Nanobody mutations at the surface of a BON domain protein

The target is a BON domain-containing protein from Streptosporangiaceae, possibly one domain of a longer chain.

Target sequence: MSHEAPHHVEDHVASHHDAPHYVAARVQRALAEDERTYELGIRVDIRGDQLFLRGQVEGAERRAQVAAVAAENAPWLTVRNEVTVVEVREPGEEETL

The binder is a nanobody of 122 residues, numbered sequentially along the chain rather than by an antibody scheme.

Starting nanobody: EVQVVESGGGLVQPGGSLRLSCAASGFTISSSIDSIGWYRQAPGNQHERVAIILLTGIKWYPDSVKGRFTISRDNAKNTGYLQMNSLKSEDTAVYYCATDELFSPEPDRAYWGQGTQVTVSS

The predicted pose of the binder on its target:
Amino acid sequence: MSHEAPHHVEDHVASHHDAPHYVAARVQRALAEDERTYELGIRVDIRGDQLFLRGQVEGAERRAQVAAVAAENAPWLTVRNEVTVVEVREPGEEETL
Amino acid sequence: EVQVVESGGGLVQPGGSLRLSCAASGFTISSSIDSIGWYRQAPGNQHERVAIILLTGIKWYPDSVKGRFTISRDNAKNTGYLQMNSLKSEDTAVYYCATDELFSPEPDRAYWGQGTQVTVSS
């Protein structure tokens, strides 16, 4: 494999012509960089025409934004949002208060 | 109850045009449709996505229809449109509309219509 090919993928907008693992990497990078998400722990897996999102986030809105960012970056794929929501306890929300 | 209804199919000569509509109704949250996609299936073939438009206006087309098909949407009416120009015999298929609620906190929900026949024949 040419040493130069991976570097050129980083410079291009992802397209339906790109290999699945390059598309997944670009989506994962977008999730980490987009201000709506800033998520480093979301796994992206592409199988056929489907893009699976897996991992955990805080809040249902964040889960929805993860899917939105993924869809915007790979609109030819069908997003399957398997991200789960974890509840973050705030000081005023516990029964001990 | 959510319903998706396609319309606008028909018989047309090669080089002609058709405009398909995809009307979605029954949503309790008026801005909850995140994407509208068009798919087609000819006998003996698998489904092919021919266009998708996101709520943000981002569009995608496969090479087989790029430059000839144009997708658009009217978010106030939850309606999508597919303008098909320069039609060829190979565009003959049943066309399906599918909608998705990507911004919804609910698990993946997609809604499909019944299909509308497009026939391109001289």
């Amino acid at each position: 494999m040419s040493h130069e090919a991976p570097h050129h993928v980083e410079d291009h907008v992802a397209s339906h012509h790109d290999a699945p693992h390059y598309v997944a990497a670009r989506v994962q990078r977008a999730l980490a960089e987009d201000e709506r998400t800033y998520e480093l722990g979301i796994r992206v897996d592409i199988r056929g025409d489907q893009l699976f999102l897996r991992g955990q986030v805080e809040g249902a809105e964040r889960r929805a934004q993860v899917a939105a960012v993924a869809a915007e970056n790979a609109p030819w794929l069908t997003v399957r949002n398997e991200v789960t929501v974890v509840e973050v306890r705030e000081p005023g929300e516990e029964e001990t208060l | 109850e959510v319903q998706v209804v396609e319309s606008g199919g028909g018989l047309v000569q090669p080089g002609g045009s058709l405009r398909l509509s995809c009307a979605a109704s029954g949503f309790t949250i008026s801005s909850s449709i995140d994407s509208i996609g068009w798919y087609r299936q000819a006998p003996g073939n698998q489904h092919e996505r021919v266009a998708i438009i996101l709520l943000t206006g981002i569009k995608w087309y496969p090479d087989s229809v790029k430059g000839r098909f144009t997708i658009s949407r009217d978010n106030a009416k939850n309606t999508g449109y597919l303008q098909m120009n320069s039609l060829k015999s190979e565009d003959t298929a049943v066309y399906y509309c599918a909608t998705d609620e990507l911004f919804s906190p609910e698990p993946d929900r997609a809604y499909w219509g019944q299909g509308t026949q497009v026939t391109v024949s001289s």

The site on the target takes in an alanine-rich helix from Ala60 to Glu72, a loop at Pro75 and Trp76, and a strand from Thr78 to Asn81, with His16 and His17 joining from another loop. Small nonpolar side chains thus lie among charged and polar ones.

All structures and binding outcomes here come from computation, and none has been measured. Each mutant is made from, and compared with, the best design so far, which we call the baseline. Mutations are always in the nanobody.

1. Trp60→Ser changes a CDR2 residue that lies against the target's His16, Pro75 and Trp76 and hydrogen bonds to His16. The mutation makes predicted binding much weaker. The mutant cannot be placed reliably on the target, so there are no new contacts to read. Presumably serine is too small to cover the surface that the indole covers.

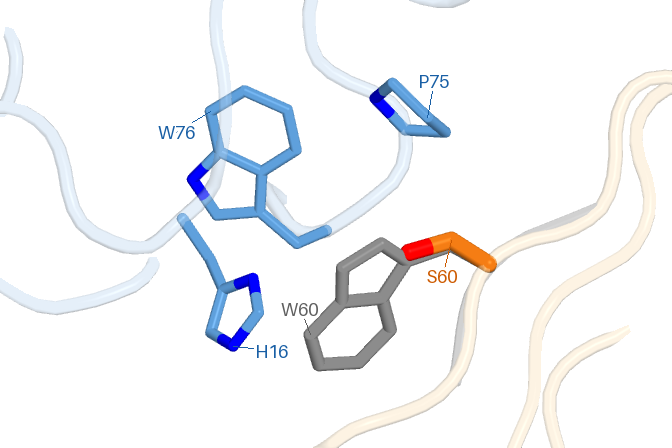
Trp60→Ser laid onto the baseline pose, with the old side chain in gray, the new one in orange, and target His16, Pro75 and Trp76 in blue. Only one of the repeated predictions is pictured each time, with dashes for its possible hydrogen bonds; the description keeps to bonds found in a majority of the models.

2. Trp60→Tyr puts a different aromatic in place of the tryptophan that meets target His16, Pro75 and Trp76. For this mutant, we'd expect binding to be far weaker than the baseline's. Again no dependable pose emerges. Tyrosine has both a ring and a hydrogen bond donor, which suggests that the indole's particular size and shape matter.

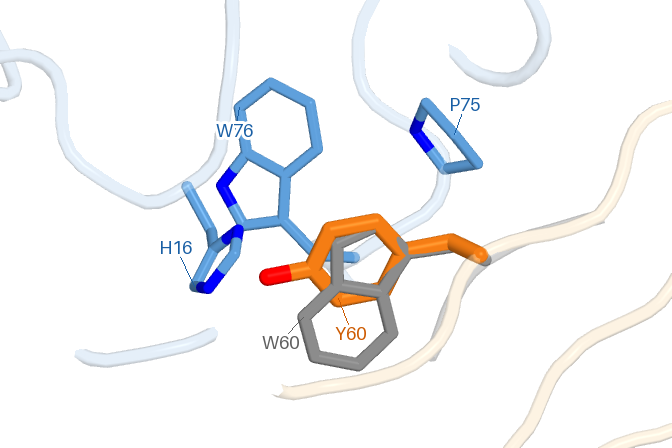
Trp60→Tyr laid onto the baseline pose, beside target His16, Pro75 and Trp76.

3. Trp60→Ile offers the same three target residues a branched aliphatic side chain. Relative to the baseline, it makes the modelled interaction much weaker. The nanobody's placement is uncertain here too. Hydrophobicity alone seems insufficient, and what all three replacements lack is tryptophan's broad, flat double ring.

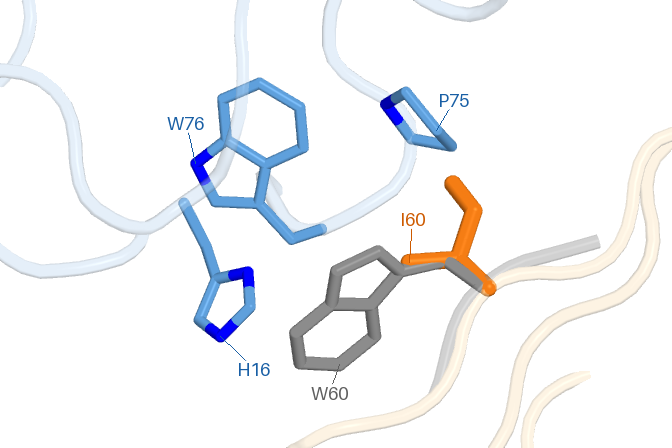
Trp60→Ile laid onto the baseline pose, beside target His16, Pro75 and Trp76.

4. Ile58→Thr alters a CDR2 side chain resting on the target's Glu72 and Pro75. Compared with the baseline, it is predicted to preserve affinity. Threonine only grazes those two residues, so the closer packing of isoleucine apparently adds little. As with any tie, the baseline stays as it is.

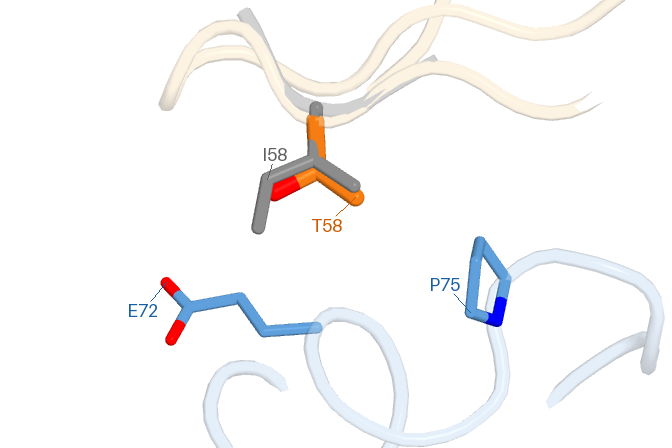
Ile58→Thr with target Glu72 and Pro75.

5. Ile52→Val trims one carbon from another CDR2 residue in contact with target Pro75. This makes computed binding essentially no different. Valine hardly reaches the proline, but the nanobody still has Trp60 and Ile58 to cover it, which may explain the tolerance.

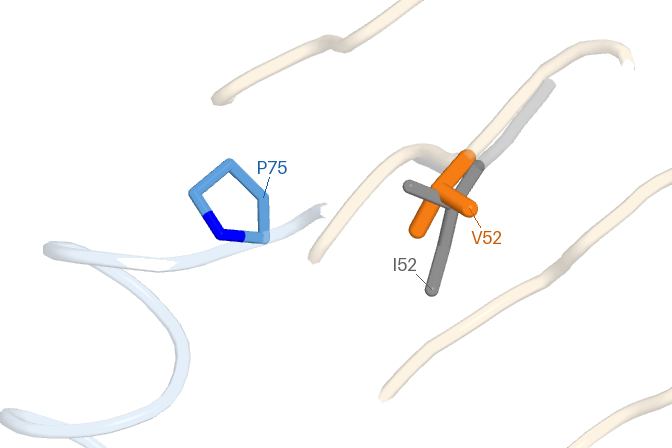
Ile52→Val with target Pro75.

6. Pro105→Asp takes us to CDR3, where the proline just brushes the target's Arg63. We'd expect this mutant to bind on par with the baseline. The pose shifts, and the aspartate finds no lasting partner. An acid placed near an arginine does not necessarily form a salt bridge.

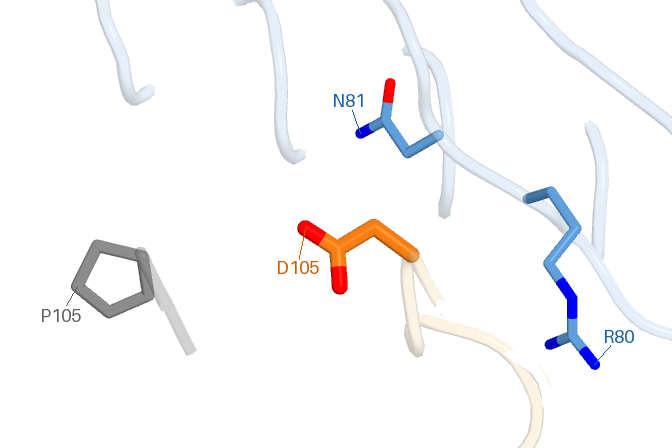
Pro105→Asp, with the baseline nanobody laid onto the new pose, near target Arg80 and Asn81.

7. Thr56→Ser removes a methyl group from a CDR2 residue in marginal contact with target Glu72. Relative to the baseline, it makes the predicted interaction stronger, and Ser56 is carried forward. Serine touches Glu72 just as lightly, so the contacts do not explain the gain.

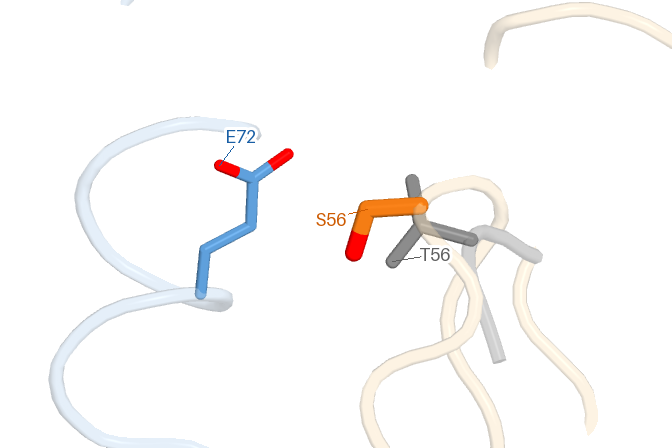
Thr56→Ser with target Glu72.

8. Pro107→Thr replaces a CDR3 proline that skims the target's Arg63 and Asn81. Compared with the new baseline, it is predicted to leave affinity about the same. The backbone of the threonine hydrogen bonds to target Arg80. That bond may be offset by the loss of proline's rigidity, since a looser loop costs more to order.

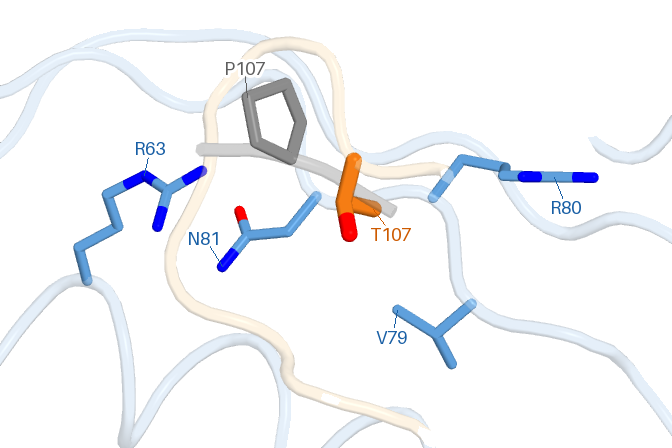
Pro107→Thr with target Arg63, Val79, Arg80 and Asn81.

9. Leu102→Lys changes a CDR3 leucine that sits on Ala68 of the target helix. The mutation makes predicted binding far weaker. No trustworthy pose is obtained, but the likely difficulty is charge: a lysine pressed against alanines would give up water without gaining a polar partner.

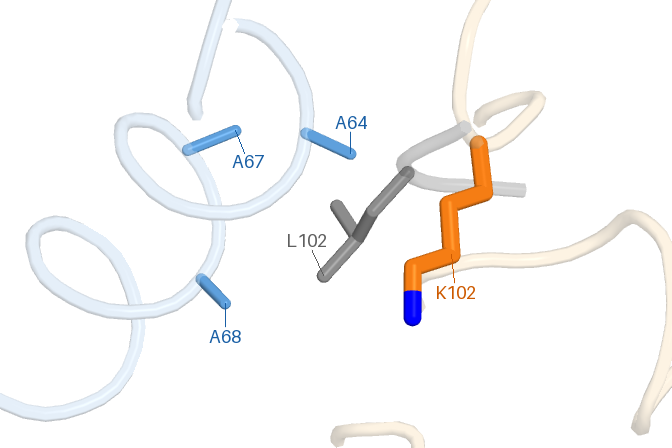
Leu102→Lys with target Ala64, Ala67 and Ala68.

10. Ile58→Thr returns, now alongside Ser56, with the isoleucine still lying on target Glu72 and Pro75. We'd expect binding comparable to the baseline's. This time the threonine keeps contact with Pro75. Both results suggest that a smaller, more polar branched residue is adequate here, though Ile58 stays.

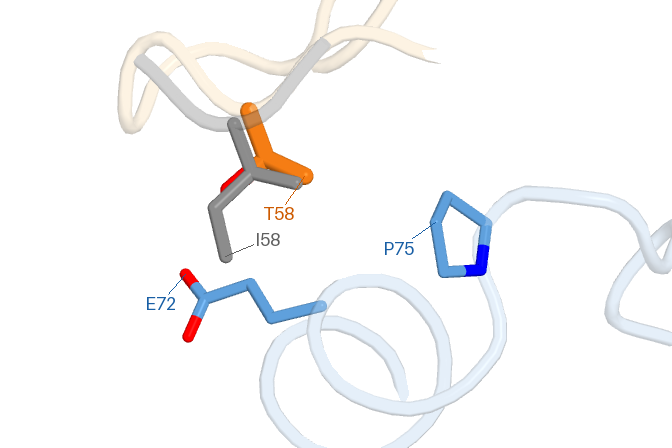
Ile58→Thr in the Ser56 background, with target Glu72 and Pro75.

11. Asp34→Phe replaces a CDR1 acid that has no consistent contact with the target. Relative to the baseline, it makes the modelled interaction much stronger, and Phe34 joins the baseline. The ring settles on target Ala68 and Ala71, while the nanobody's Leu102 gains contact with target Ala64. Alanines leave a low, nonpolar helix face that a large side chain can approach closely, and burying it probably accounts for the gain.

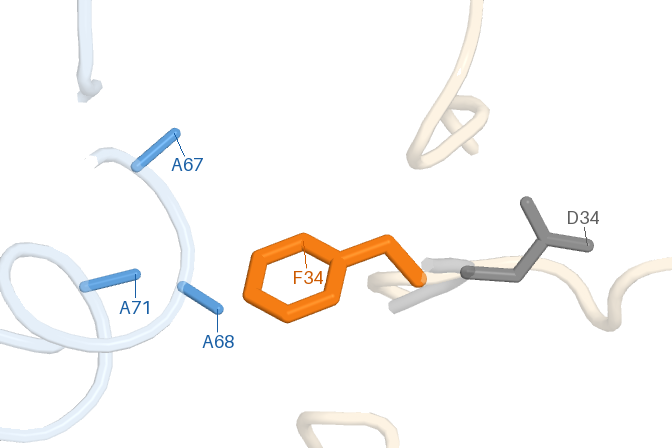
Asp34→Phe with target Ala67, Ala68 and Ala71.

12. Phe34→Val exchanges that ring on target Ala68 and Ala71 for a compact aliphatic group. Compared with the baseline, it is predicted to reduce affinity, so Phe34 stays. Valine makes only a glancing contact with Ala71. Taken with the aspartate, this suggests that the position needs reach as well as nonpolar character.

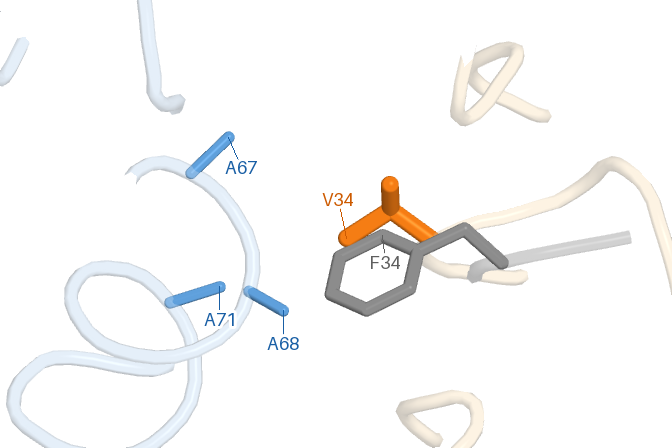
Phe34→Val with target Ala67, Ala68 and Ala71.

13. Leu102→Ile moves the branch point of the side chain covering target Ala64 and Ala68. This makes computed binding no different to speak of. Isoleucine meets target Ala67 instead, and the nanobody's Trp60 loses its hydrogen bond to target His16. The alanine patch seems to accept either hydrophobic isomer, unlike lysine, and Trp60 may owe more to its packing than to that bond.

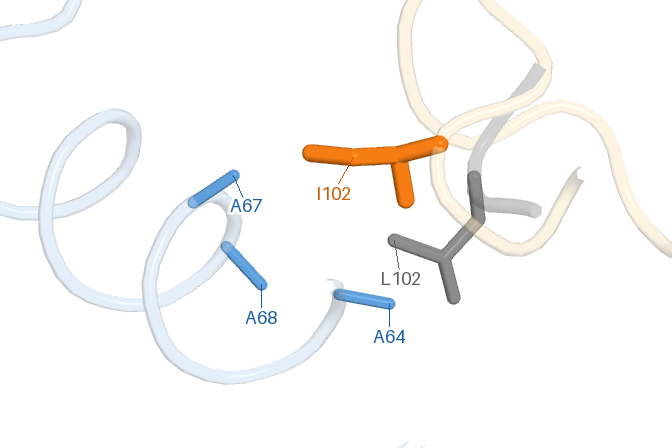
Leu102→Ile with target Ala64, Ala67 and Ala68.

14. Pro107→Glu puts an acid where proline lightly touches target Arg63 and Asn81. For this mutant, we'd expect binding on par with the baseline's. The glutamate holds no stable contact, and the nanobody's neighbouring Asp108 loses its salt bridge to target Arg80. That ion pair may be worth little, as is common where water competes for the charges.

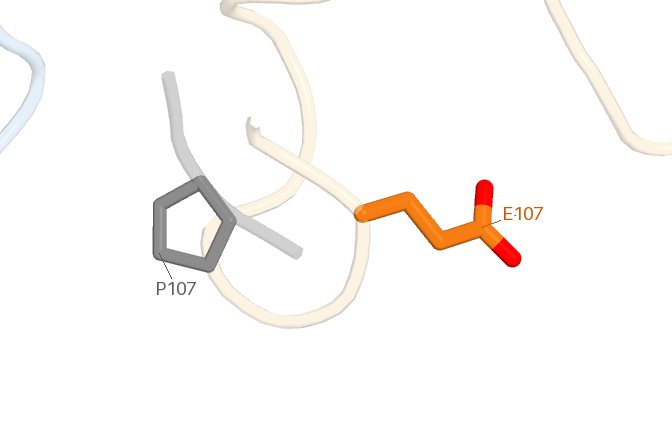
Pro107→Glu, with the baseline nanobody laid onto the new pose and no target residue near enough to draw.

15. Ser30→Thr adds a methyl group to a CDR1 residue with no persistent target contact. Relative to the baseline, the predicted interaction is neither stronger nor weaker. Threonine does not engage the target either, consistent with a position outside the interface.

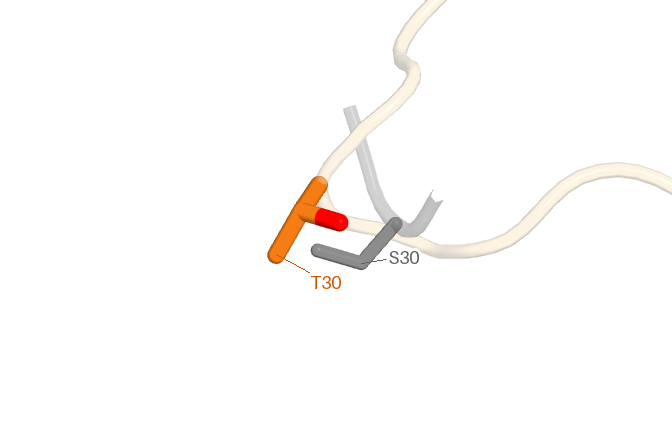
Ser30→Thr, with no target residue near enough to draw.

16. Leu54→Tyr enlarges a CDR2 side chain nestled against target Ala71 and Glu72. Compared with the baseline, it is predicted to reduce affinity sharply. Tyrosine contacts both of those residues and target Pro75, and hydrogen bonds to the Ala71 backbone, while the nanobody's Ser56 gains a hydrogen bond to Glu72. However, the nanobody's Ile52 and Ile58 come off Pro75, and its Trp60 loses the bond to target His16. The ring probably wedges its neighbours away, disturbing the fit of CDR2 as a whole.

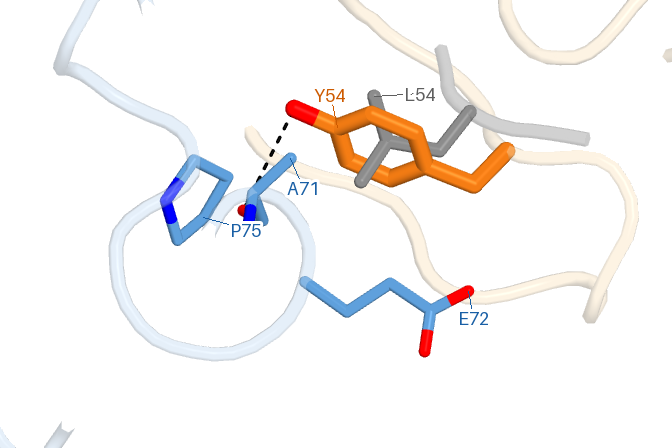
Leu54→Tyr with target Ala71, Glu72 and Pro75.

17. Asp108→Tyr replaces the CDR3 aspartate that lies against target Arg80 and forms a salt bridge with it. The mutation makes predicted binding stronger, and Tyr108 is carried forward. The ring spans target Thr78 and Arg80. Nearby, the backbone of nanobody Glu106 gains a hydrogen bond to target Arg63, and nanobody Pro107 pairs backbone to backbone with target Asn81 and contacts target Glu82. Broader packing and a better seated loop seem to outweigh the lost ion pair.

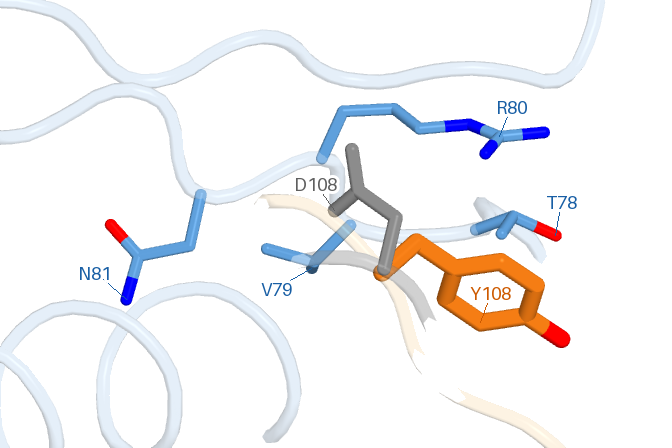
Asp108→Tyr with target Thr78, Val79, Arg80 and Asn81.

18. Trp60→Ser is repeated on a baseline carrying Phe34, Ser56 and Tyr108, where the tryptophan still meets target His16, Pro75 and Trp76. We'd expect binding to be far weaker than the baseline's. As before, the mutant has no well-defined pose, so the gains elsewhere apparently cannot stand in for the indole.

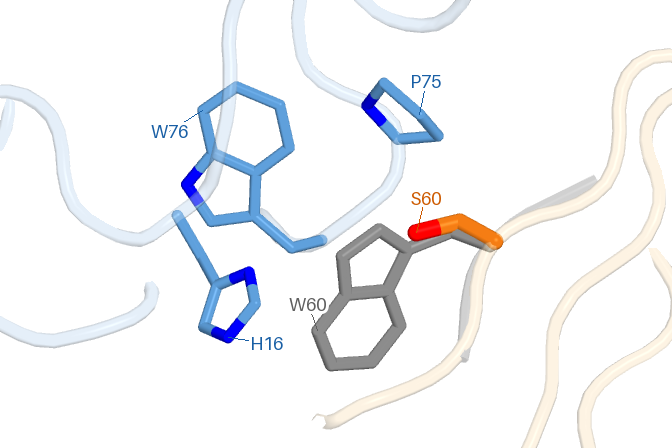
Trp60→Ser laid onto the current baseline pose, beside target His16, Pro75 and Trp76.

19. Tyr108→Ser keeps a hydroxyl but removes the ring lying across target Thr78 and Arg80. Relative to the baseline, it makes the modelled interaction much weaker. Serine hydrogen bonds to the backbone of target Val79, but nanobody Arg49 loses its bonds to target Thr78 and the Leu77 backbone, and nanobody Leu102 leaves target Ala64. Like aspartate, serine offers a polar contact with little surface, so the ring's bulk probably helps hold the surrounding interface in place.

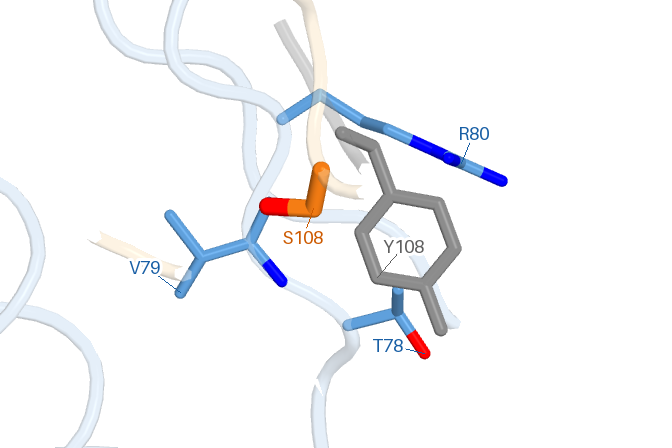
Tyr108→Ser with target Thr78, Val79 and Arg80.

The best design in the series is mutant 17, which combines Asp34→Phe, Thr56→Ser and Asp108→Tyr. It is predicted to bind far more strongly than the starting nanobody, and its interface is modelled with confidence.

Final nanobody: EVQVVESGGGLVQPGGSLRLSCAASGFTISSSIFSIGWYRQAPGNQHERVAIILLSGIKWYPDSVKGRFTISRDNAKNTGYLQMNSLKSEDTAVYYCATDELFSPEPYRAYWGQGTQVTVSS

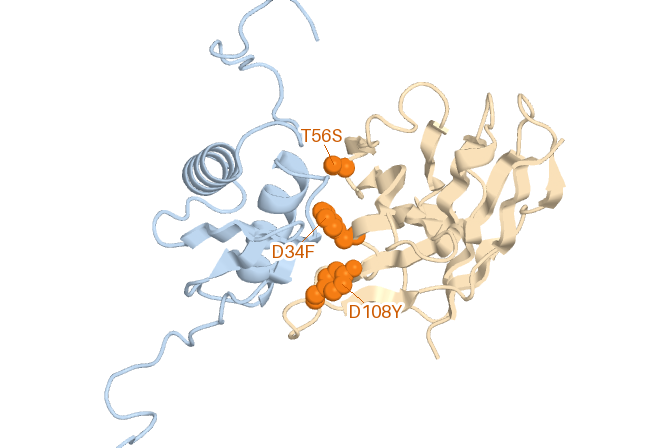
The whole final complex, with the target in pale blue, the nanobody in pale orange, and the side chains that differ from the start as orange spheres.

For this target, the predictions favor a binder with an aromatic side chain on each part of the site. Nanobody Trp60 covers the target's His16, Pro75 and Trp76, and none of the replacements tried comes close. Nanobody Phe34 reaches target Ala68 and Ala71 on the helix, and nanobody Tyr108 lies over target Thr78 and Arg80 on the strand. Around these, they favor leucine at binder position 54, leucine or isoleucine at 102, and serine over threonine at 56. In the final model, the nanobody's framework residues Arg49 and Asp63 and its CDR3 backbone supply hydrogen bonds, and its Phe103 rests on the helix, although those three side chains are never varied.

Binder positions 30, 52, 58, 105 and 107 tolerate the substitutions tried. The predictions argue against shrinking the three aromatics, putting lysine against the alanine patch, or crowding position 54 with a larger ring. Across this series, well-fitted nonpolar packing is a better guide to predicted affinity than any single hydrogen bond or salt bridge.